# Editing a minibinder against a Marinobacter DUF306 protein

The target is a DUF306 domain-containing protein from Marinobacter.

Target sequence: MSLAKNVMAMLLITGSLWGCSLNAEKEGGEPGSLAGSQWLVEEIDGEPVLEGSEVTIGFTDEGRVFGSSSCNRYNGGWHVQGKELVFSQMAATRMACPETLMQQENRFLKLLGDVHGYQFAADGRLVLETGQGVTILASPAAEQE

Starting binder sequence: VSPAIEREFRAMIRQSLPNPDERQREDYVEMYLNMTGQPPSPENIEAAREKVERVYAEELAAA

The predicted pose of the binder on its target:
Amino acid sequence: MSLAKNVMAMLLITGSLWGCSLNAEKEGGEPGSLAGSQWLVEEIDGEPVLEGSEVTIGFTDEGRVFGSSSCNRYNGGWHVQGKELVFSQMAATRMACPETLMQQENRFLKLLGDVHGYQFAADGRLVLETGQGVTILASPAAEQE
Amino acid sequence: VSPAIEREFRAMIRQSLPNPDERQREDYVEMYLNMTGQPPSPENIEAAREKVERVYAEELAAA
Repeated sequence: MSLAKNVMAMLLITGSLWGCSLNAEKEGGEPGSLAGSQWLVEEIDGEPVLEGSEVTIGFTDEGRVFGSSSCNRYNGGWHVQGKELVFSQMAATRMACPETLMQQENRFLKLLGDVHGYQFAADGRLVLETGQGVTILASPAAEQE
Repeated sequence: VSPAIEREFRAMIRQSLPNPDERQREDYVEMYLNMTGQPPSPENIEAAREKVERVYAEELAAA
């Protein structure tokens, strides 16, 4: 009868449990989540990828990154150090294509060279962080519906 | 060369089927050397050319 309607219990429980979950199993997901993954880019600096084009990012277990940049394919090295993501030795093919696709491609490749961090959104999308708050947003490629 | 790198290299060559121009062929040699960490010595360049031509013939036949 004196079970006050849960208000006091909620406050106490949340405070205690926060401390426990902080030290445990977080490390297992972050570094390994990129290795072997494939992503479809949805937005570049907040703008949707052009319809009819495809921009992708694949990460291998061996530290290679690759994909489509719209008209061309690119590859390079990747590694993670803590929360920093670094791309290195980037190269791309040099096919010419329509100007709007070339502009998107050039912007994408330039931004990839400026990536220094990443995070996963709650919905499973990948956010690549570049200088000055510019981001690239991507969804899992194999699960796209 | 790992399966993922081989697969990506083949995807690159498929972009230019059926007729890569000379610039694209040069790009593929450079990209192969870059992807495999090989310096551009005359020996490595010649081996990369052979690889490019072999993959091109295989991908064209499969197309």

All structures here are computed, so every effect on binding is a prediction rather than a measurement.

## The binder's first two helices

What happens when the starting binder takes E to K at position 8 and N to D at position 34?

Prediction: The pair is predicted to destabilize the complex. Both edits alter charge, one in helix 1 and one in helix 2, but neither design docks convincingly, so contacts cannot explain the result.

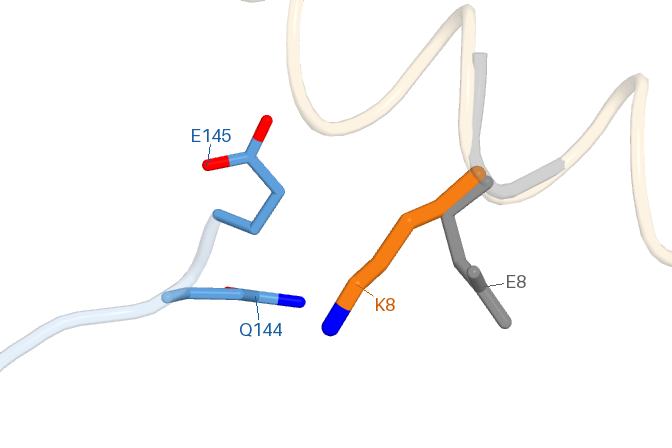
E to K at position 8, with the old binder overlaid on the new pose, shows the old side chain in gray, the new in orange and target Q144 and E145 in blue. Here and below, any dashes link polar atoms that lie close in one sampled model; some don't hold up in repeat predictions, and the text doesn't count them.

What about E to N at position 8 with A to R at position 11?

Prediction: This mutant is predicted to be damaging. Its placement is also uncertain, and the two edits' effects cannot be separated.

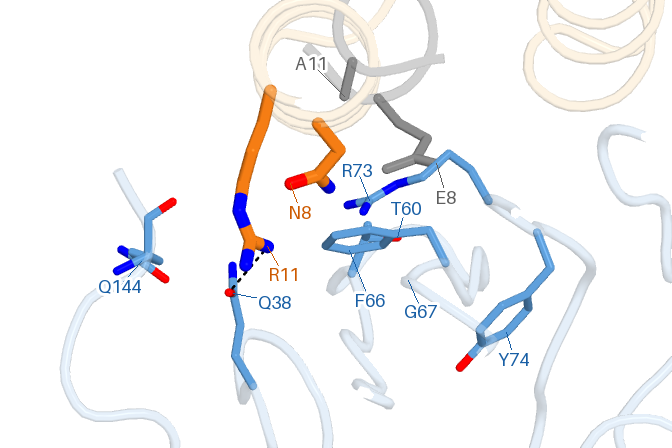
E to N at position 8 and A to R at position 11 appear with target residues including F66 and R73.

Does M to F at position 31 make a difference?

Prediction: The edit is predicted to be tolerated, without a gain. One hydrophobic side chain replaces another in helix 2, and the binder still has no clear docking position. The starting design remains the incumbent, the best so far and the basis for the next mutant.

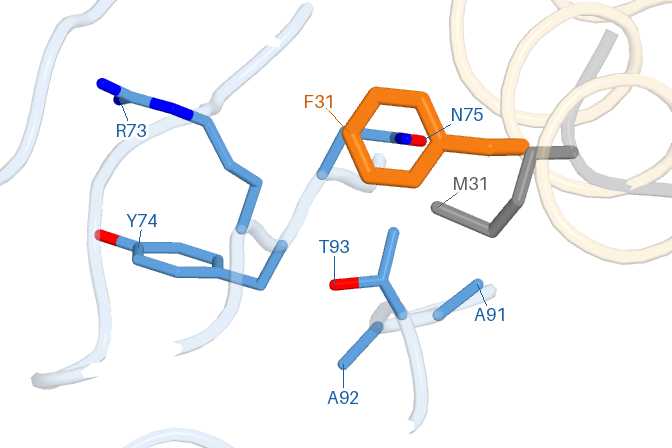
M to F at position 31 appears with target Y74, A91, A92 and T93.

How does A to I at position 11 fare?

Prediction: It is predicted to stabilize the complex, and this mutant becomes the incumbent. The binder now adopts a credible pose, with its I11 resting against target R73. The larger hydrophobic side chain plausibly reaches the arginine's hydrocarbon stem where alanine falls short.

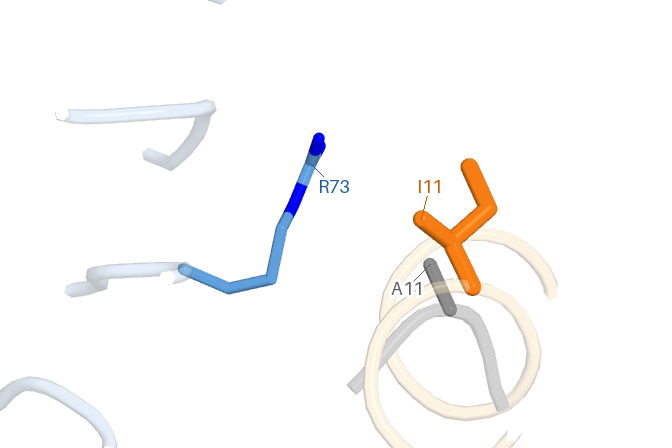
A to I at position 11 is shown with target R73.

## Around target T93 and R94

What follows from R to P at position 23 plus E to K at position 30?

Prediction: Together they are predicted to be damaging. Binder R23 and E30 only graze target R94 beforehand, yet the mutant loses its defined pose. Proline may disturb helix 2, or lysine may repel R94.

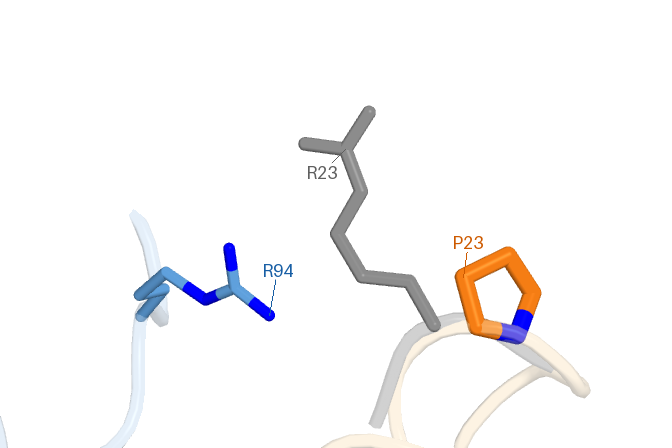
R to P at position 23 is overlaid on the earlier pose beside target R94.

How does the interface respond to M to E at position 31?

Prediction: The edit is predicted to destabilize the complex severely. Binder M31 nestles against target Y74, A91, A92 and T93, whereas the mutant cannot be reliably placed. Burying a charge there is probably costly. Uncharged phenylalanine is tolerated at this position, albeit in the starting binder, whose placement is uncertain.

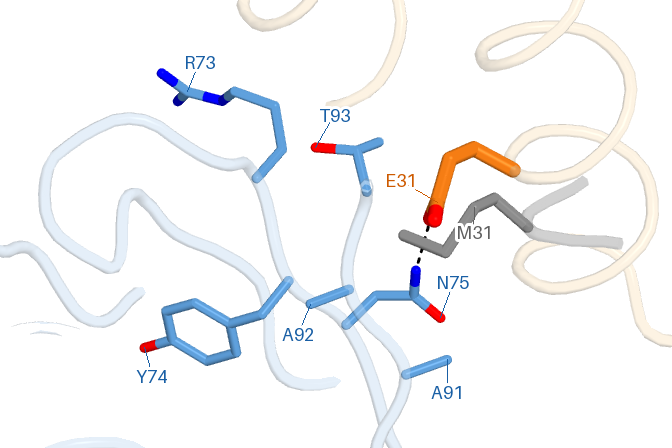
M to E at position 31 appears with target Y74, A91, A92 and T93.

And M to F at position 12?

Prediction: This is predicted to be highly damaging. Binder M12, in helix 1, lies against target R73 and T93, and with phenylalanine no dependable pose emerges. A rigid ring may not fit a space that suits flexible methionine.

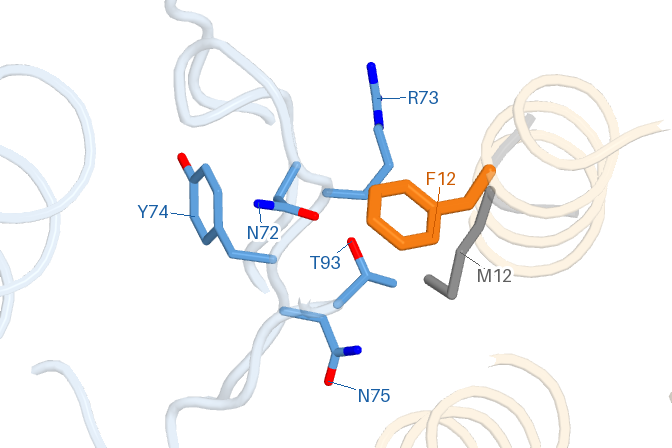
M to F at position 12 is overlaid on the earlier pose near target R73, N75 and T93.

What does D to N at position 27 do?

Prediction: It is predicted to be advantageous, and the incumbent now carries N27 alongside I11. Binder D27 forms a salt bridge from helix 2 to target R94. N27 instead touches target T93 and R94 and hydrogen bonds to the R94 backbone, while binder E30 takes over the salt bridge. The neutral amide seems to let the helix engage both the backbone and the charge of one arginine.

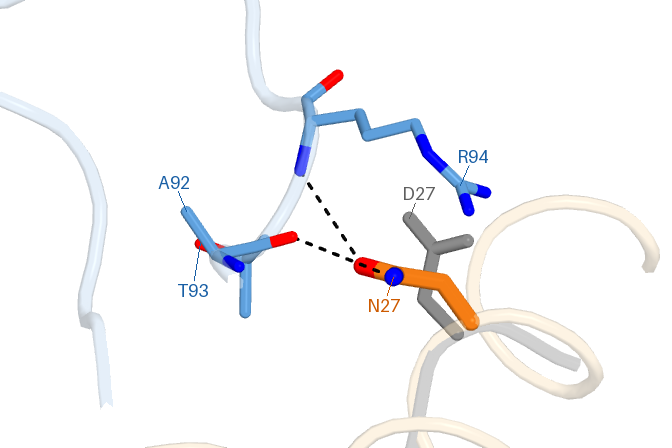
D to N at position 27 is shown with target A92, T93 and R94.

Does R to E at position 23 matter?

Prediction: The charge reversal is predicted to be tolerated, and the incumbent stays. Binder R23 now has no lasting contact, and E23 only brushes target R94, while binder N27 loses touch with target T93. Opposite charges apparently add little at such a glancing contact.

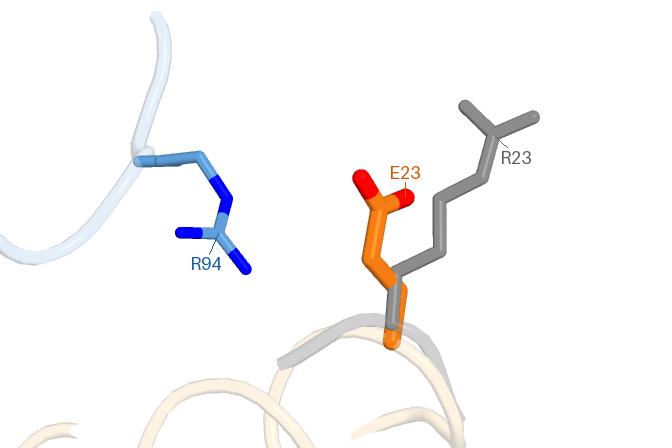
R to E at position 23 is shown with target R94.

What of L to K at position 60?

Prediction: This edit is predicted to be neutral and is not kept. Neither side chain engages the target from helix 3. Elsewhere, binder M31 gains a backbone hydrogen bond to target N75, and binder N27 loses its contact with target T93.

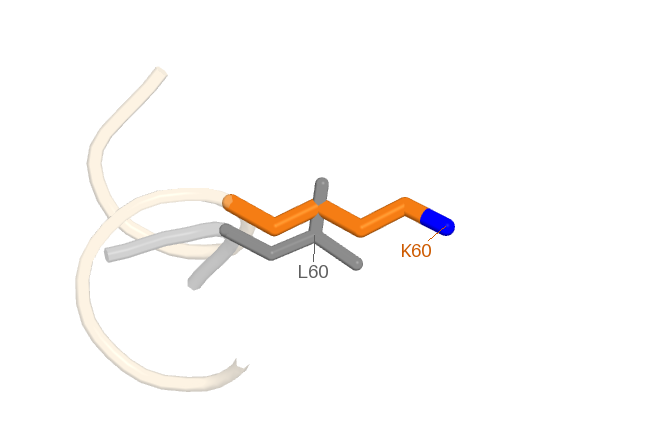
L to K at position 60 has no target residue close enough to draw.

## Around target F66 and R73

How do M to I at position 12 and E to M at position 30 fare together?

Prediction: They are predicted to destabilize the complex greatly. Binder I12 keeps target R73 but loses T93, and binder M30 gives up the salt bridge to target R94. Binder N27 also lets go of T93 and the R94 backbone, and binder S2 loses its hydrogen bond to target E62. A new contact between binder I5 and target T60 apparently cannot compensate. Either edit could be responsible.

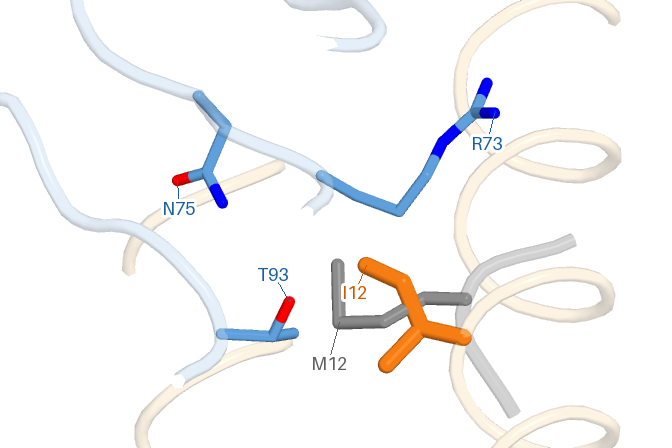
M to I at position 12 appears with target R73, N75 and T93.

What comes of S to R at position 2 with E to D at position 8?

Prediction: The combination is predicted to be severely damaging. In the incumbent, loop residue S2 hydrogen bonds to target E62, while binder E8 lies against target F66 and forms a salt bridge with R73. The mutant has no trustworthy pose. Aspartate keeps the charge but may lack the reach, though the new arginine could also be at fault.

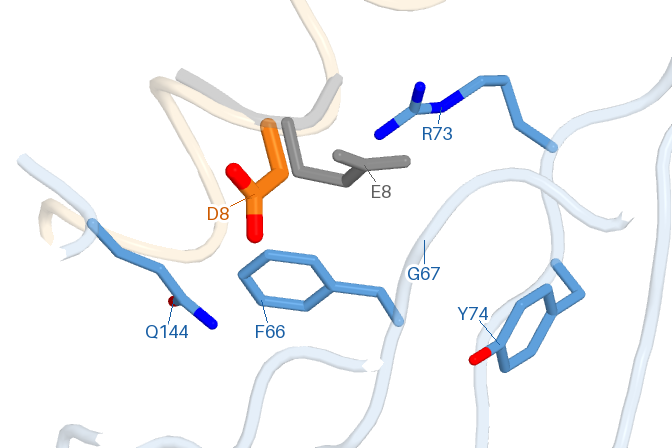
E to D at position 8 is overlaid on the earlier pose near target F66 and R73.

And E to W at position 8, by itself?

Prediction: Tryptophan is predicted to destabilize the complex sharply. Glutamate's contacts with target F66 and R73 give way to uncertain docking. An aromatic ring might seem a natural partner for F66, but it cannot form the salt bridge and may be too bulky.

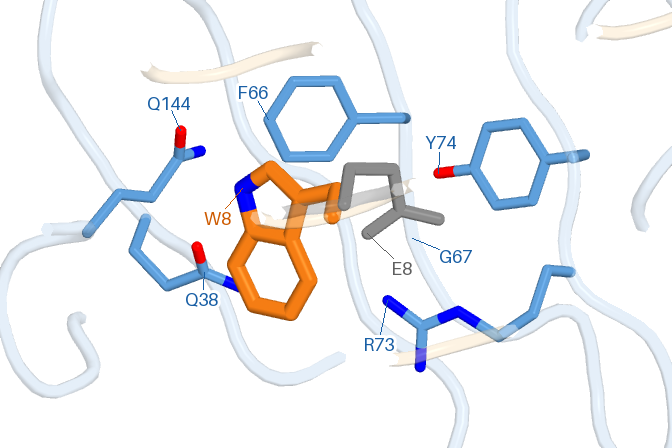
E to W at position 8 is overlaid on the earlier pose near target F66, R73 and Y74.

What is the effect of Q to R at position 15?

Prediction: The edit is predicted to be damaging. This helix 1 position keeps its contact with target R73 and adds a hydrogen bond to the target's C71 backbone. However, binder M31 loses target T93, and binder N34 trades a hydrogen bond to target N75 for one to R64. These shifts, or a positive charge beside R73, may outweigh the added bond.

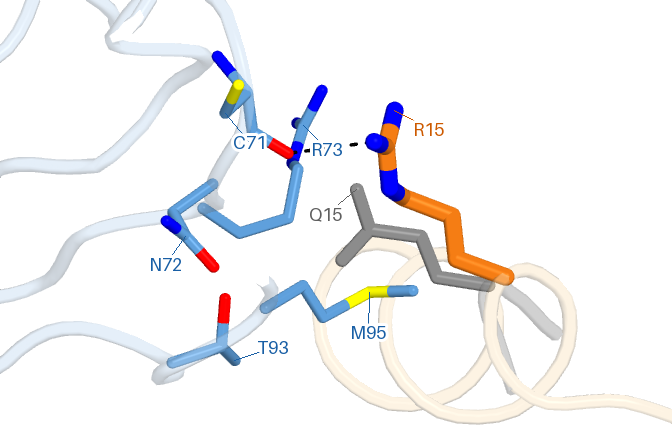
Q to R at position 15 appears with target C71, R73 and M95.

## Target N75 and the binder's surrounding surface

What happens with Y to L at position 28 and M to L at position 35?

Prediction: The pair is predicted to stabilize the complex greatly, and both helix 2 edits join the incumbent. Binder Y28 touches target T93, whereas L28 has no steady partner. Binder L35 keeps methionine's contact with target N75, adds F66, and moves its backbone hydrogen bond from R64 to N75. Binder M31 also gains a backbone hydrogen bond to N75. Meanwhile, binder S2 releases target E62, and binder M12 and N27 lose T93. Helix 2 may sit better against the target's strands, but neither edit can be credited alone.

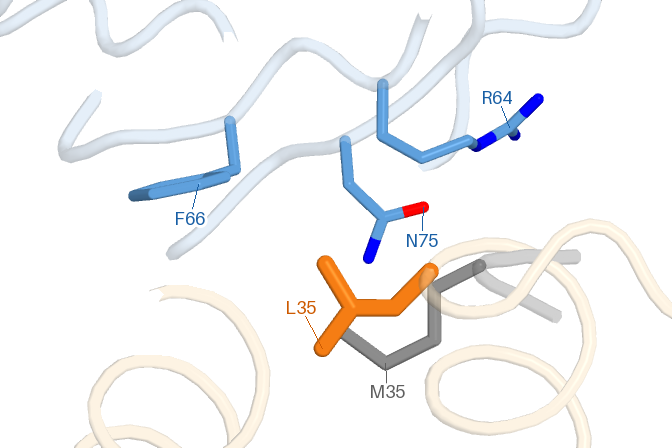
M to L at position 35 is shown with target R64, F66 and N75.

How does L to Y at position 35 compare?

Prediction: Tyrosine is predicted to be highly damaging. It retains leucine's contacts with target F66 and N75 and adds a backbone hydrogen bond to R64, while binder M12 and N34 gain contacts with target T93 and A91, respectively. The contacts do not explain the loss, though the larger, more polar side chain may fit poorly.

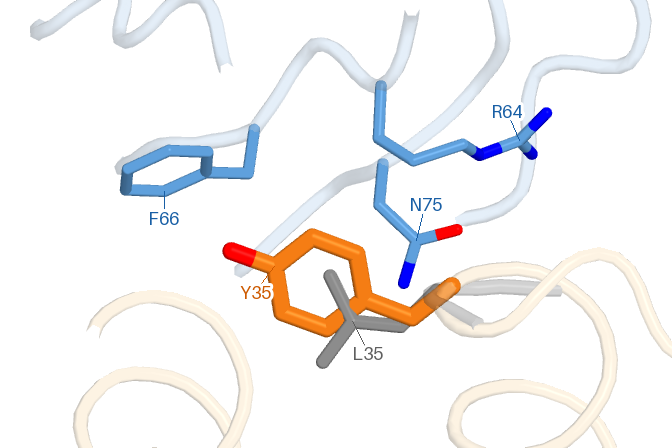
L to Y at position 35 is shown with target R64, F66 and N75.

What do S to A at position 16 and D to N at position 21 bring?

Prediction: They are predicted to be tolerated, leaving the incumbent in place. These positions, in helix 1 and the following loop, make no persistent target contact before or after.

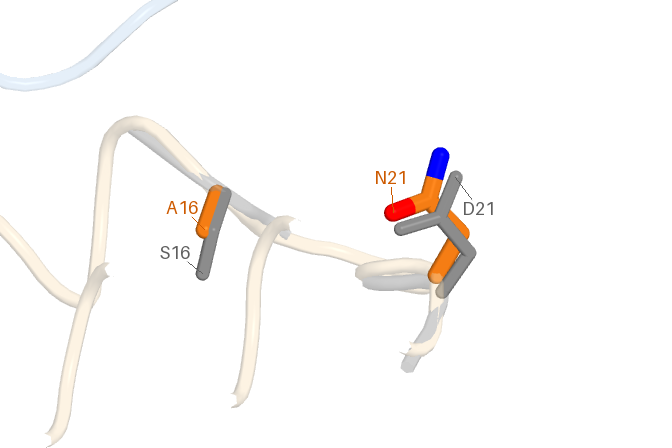
S to A at position 16 and D to N at position 21 have no target residue near enough to draw.

How does E to A at position 46 fare?

Prediction: The edit is predicted to leave stability about the same and is not carried forward. Neither side chain at this helix 3 position holds on to the target.

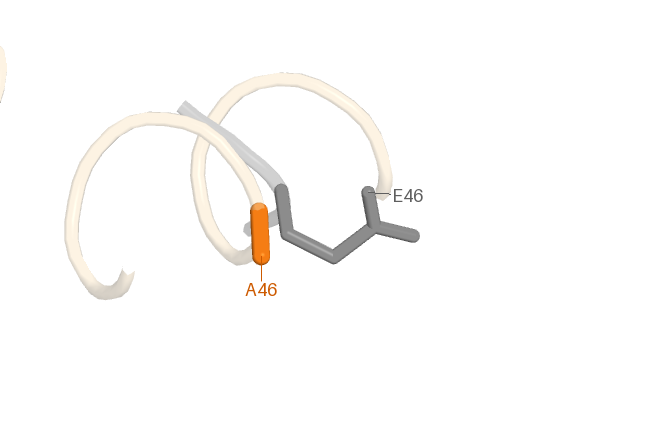
E to A at position 46 appears without nearby target residues.

## The interface as a whole

The best design carries A to I at position 11, D to N at position 27, Y to L at position 28 and M to L at position 35. Its interface is confidently modelled, and its complex is predicted to be far more stable than the starting one.

Final binder sequence: VSPAIEREFRIMIRQSLPNPDERQRENLVEMYLNLTGQPPSPENIEAAREKVERVYAEELAAA

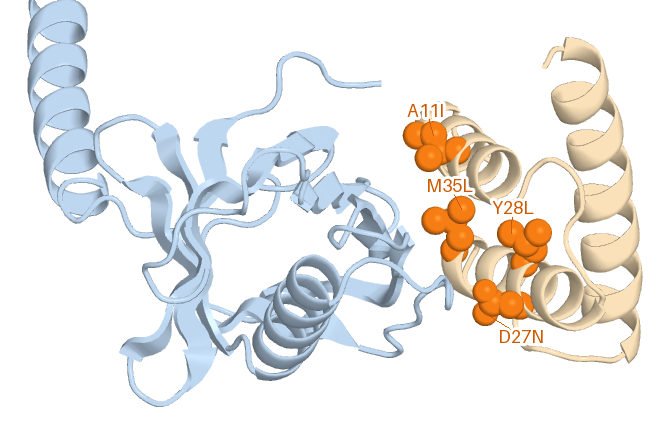
The final complex shows the target in pale blue, the binder in pale orange and side chains that differ from the start as orange spheres.

On the binder's helix 1, the predictions favor side chains that gather around target F66 and R73. Binder A4 touches F66, and E8 reaches both, supplying a negative charge for R73. Hydrophobic I11, flexible M12 and neutral Q15 also lie against that arginine, with Q15 reaching target M95 too. Binder R7 adds a contact with target E145.

On helix 2, they favor an uncharged, hydrophobic M31 against target Y74 and A91 to T93, and leucine at position 35 against target F66 and N75, accompanied by binder L28. The polar binder N34 hydrogen bonds with target R64, N75 and Q89, while acidic binder E30 pairs with target R94. Asparagine is preferred to aspartate at binder position 27, although it is not among the final model's main contacts.

The predictions argue against a negative charge at binder position 31, arginine at 15, and the bulky aromatics tried at 8, 12 and 35. Replacing binder E30 or N34 also looks risky, though both change only in paired edits. Edits away from the target make little predicted difference, and at the interface a good fit appears to matter more than additional contacts.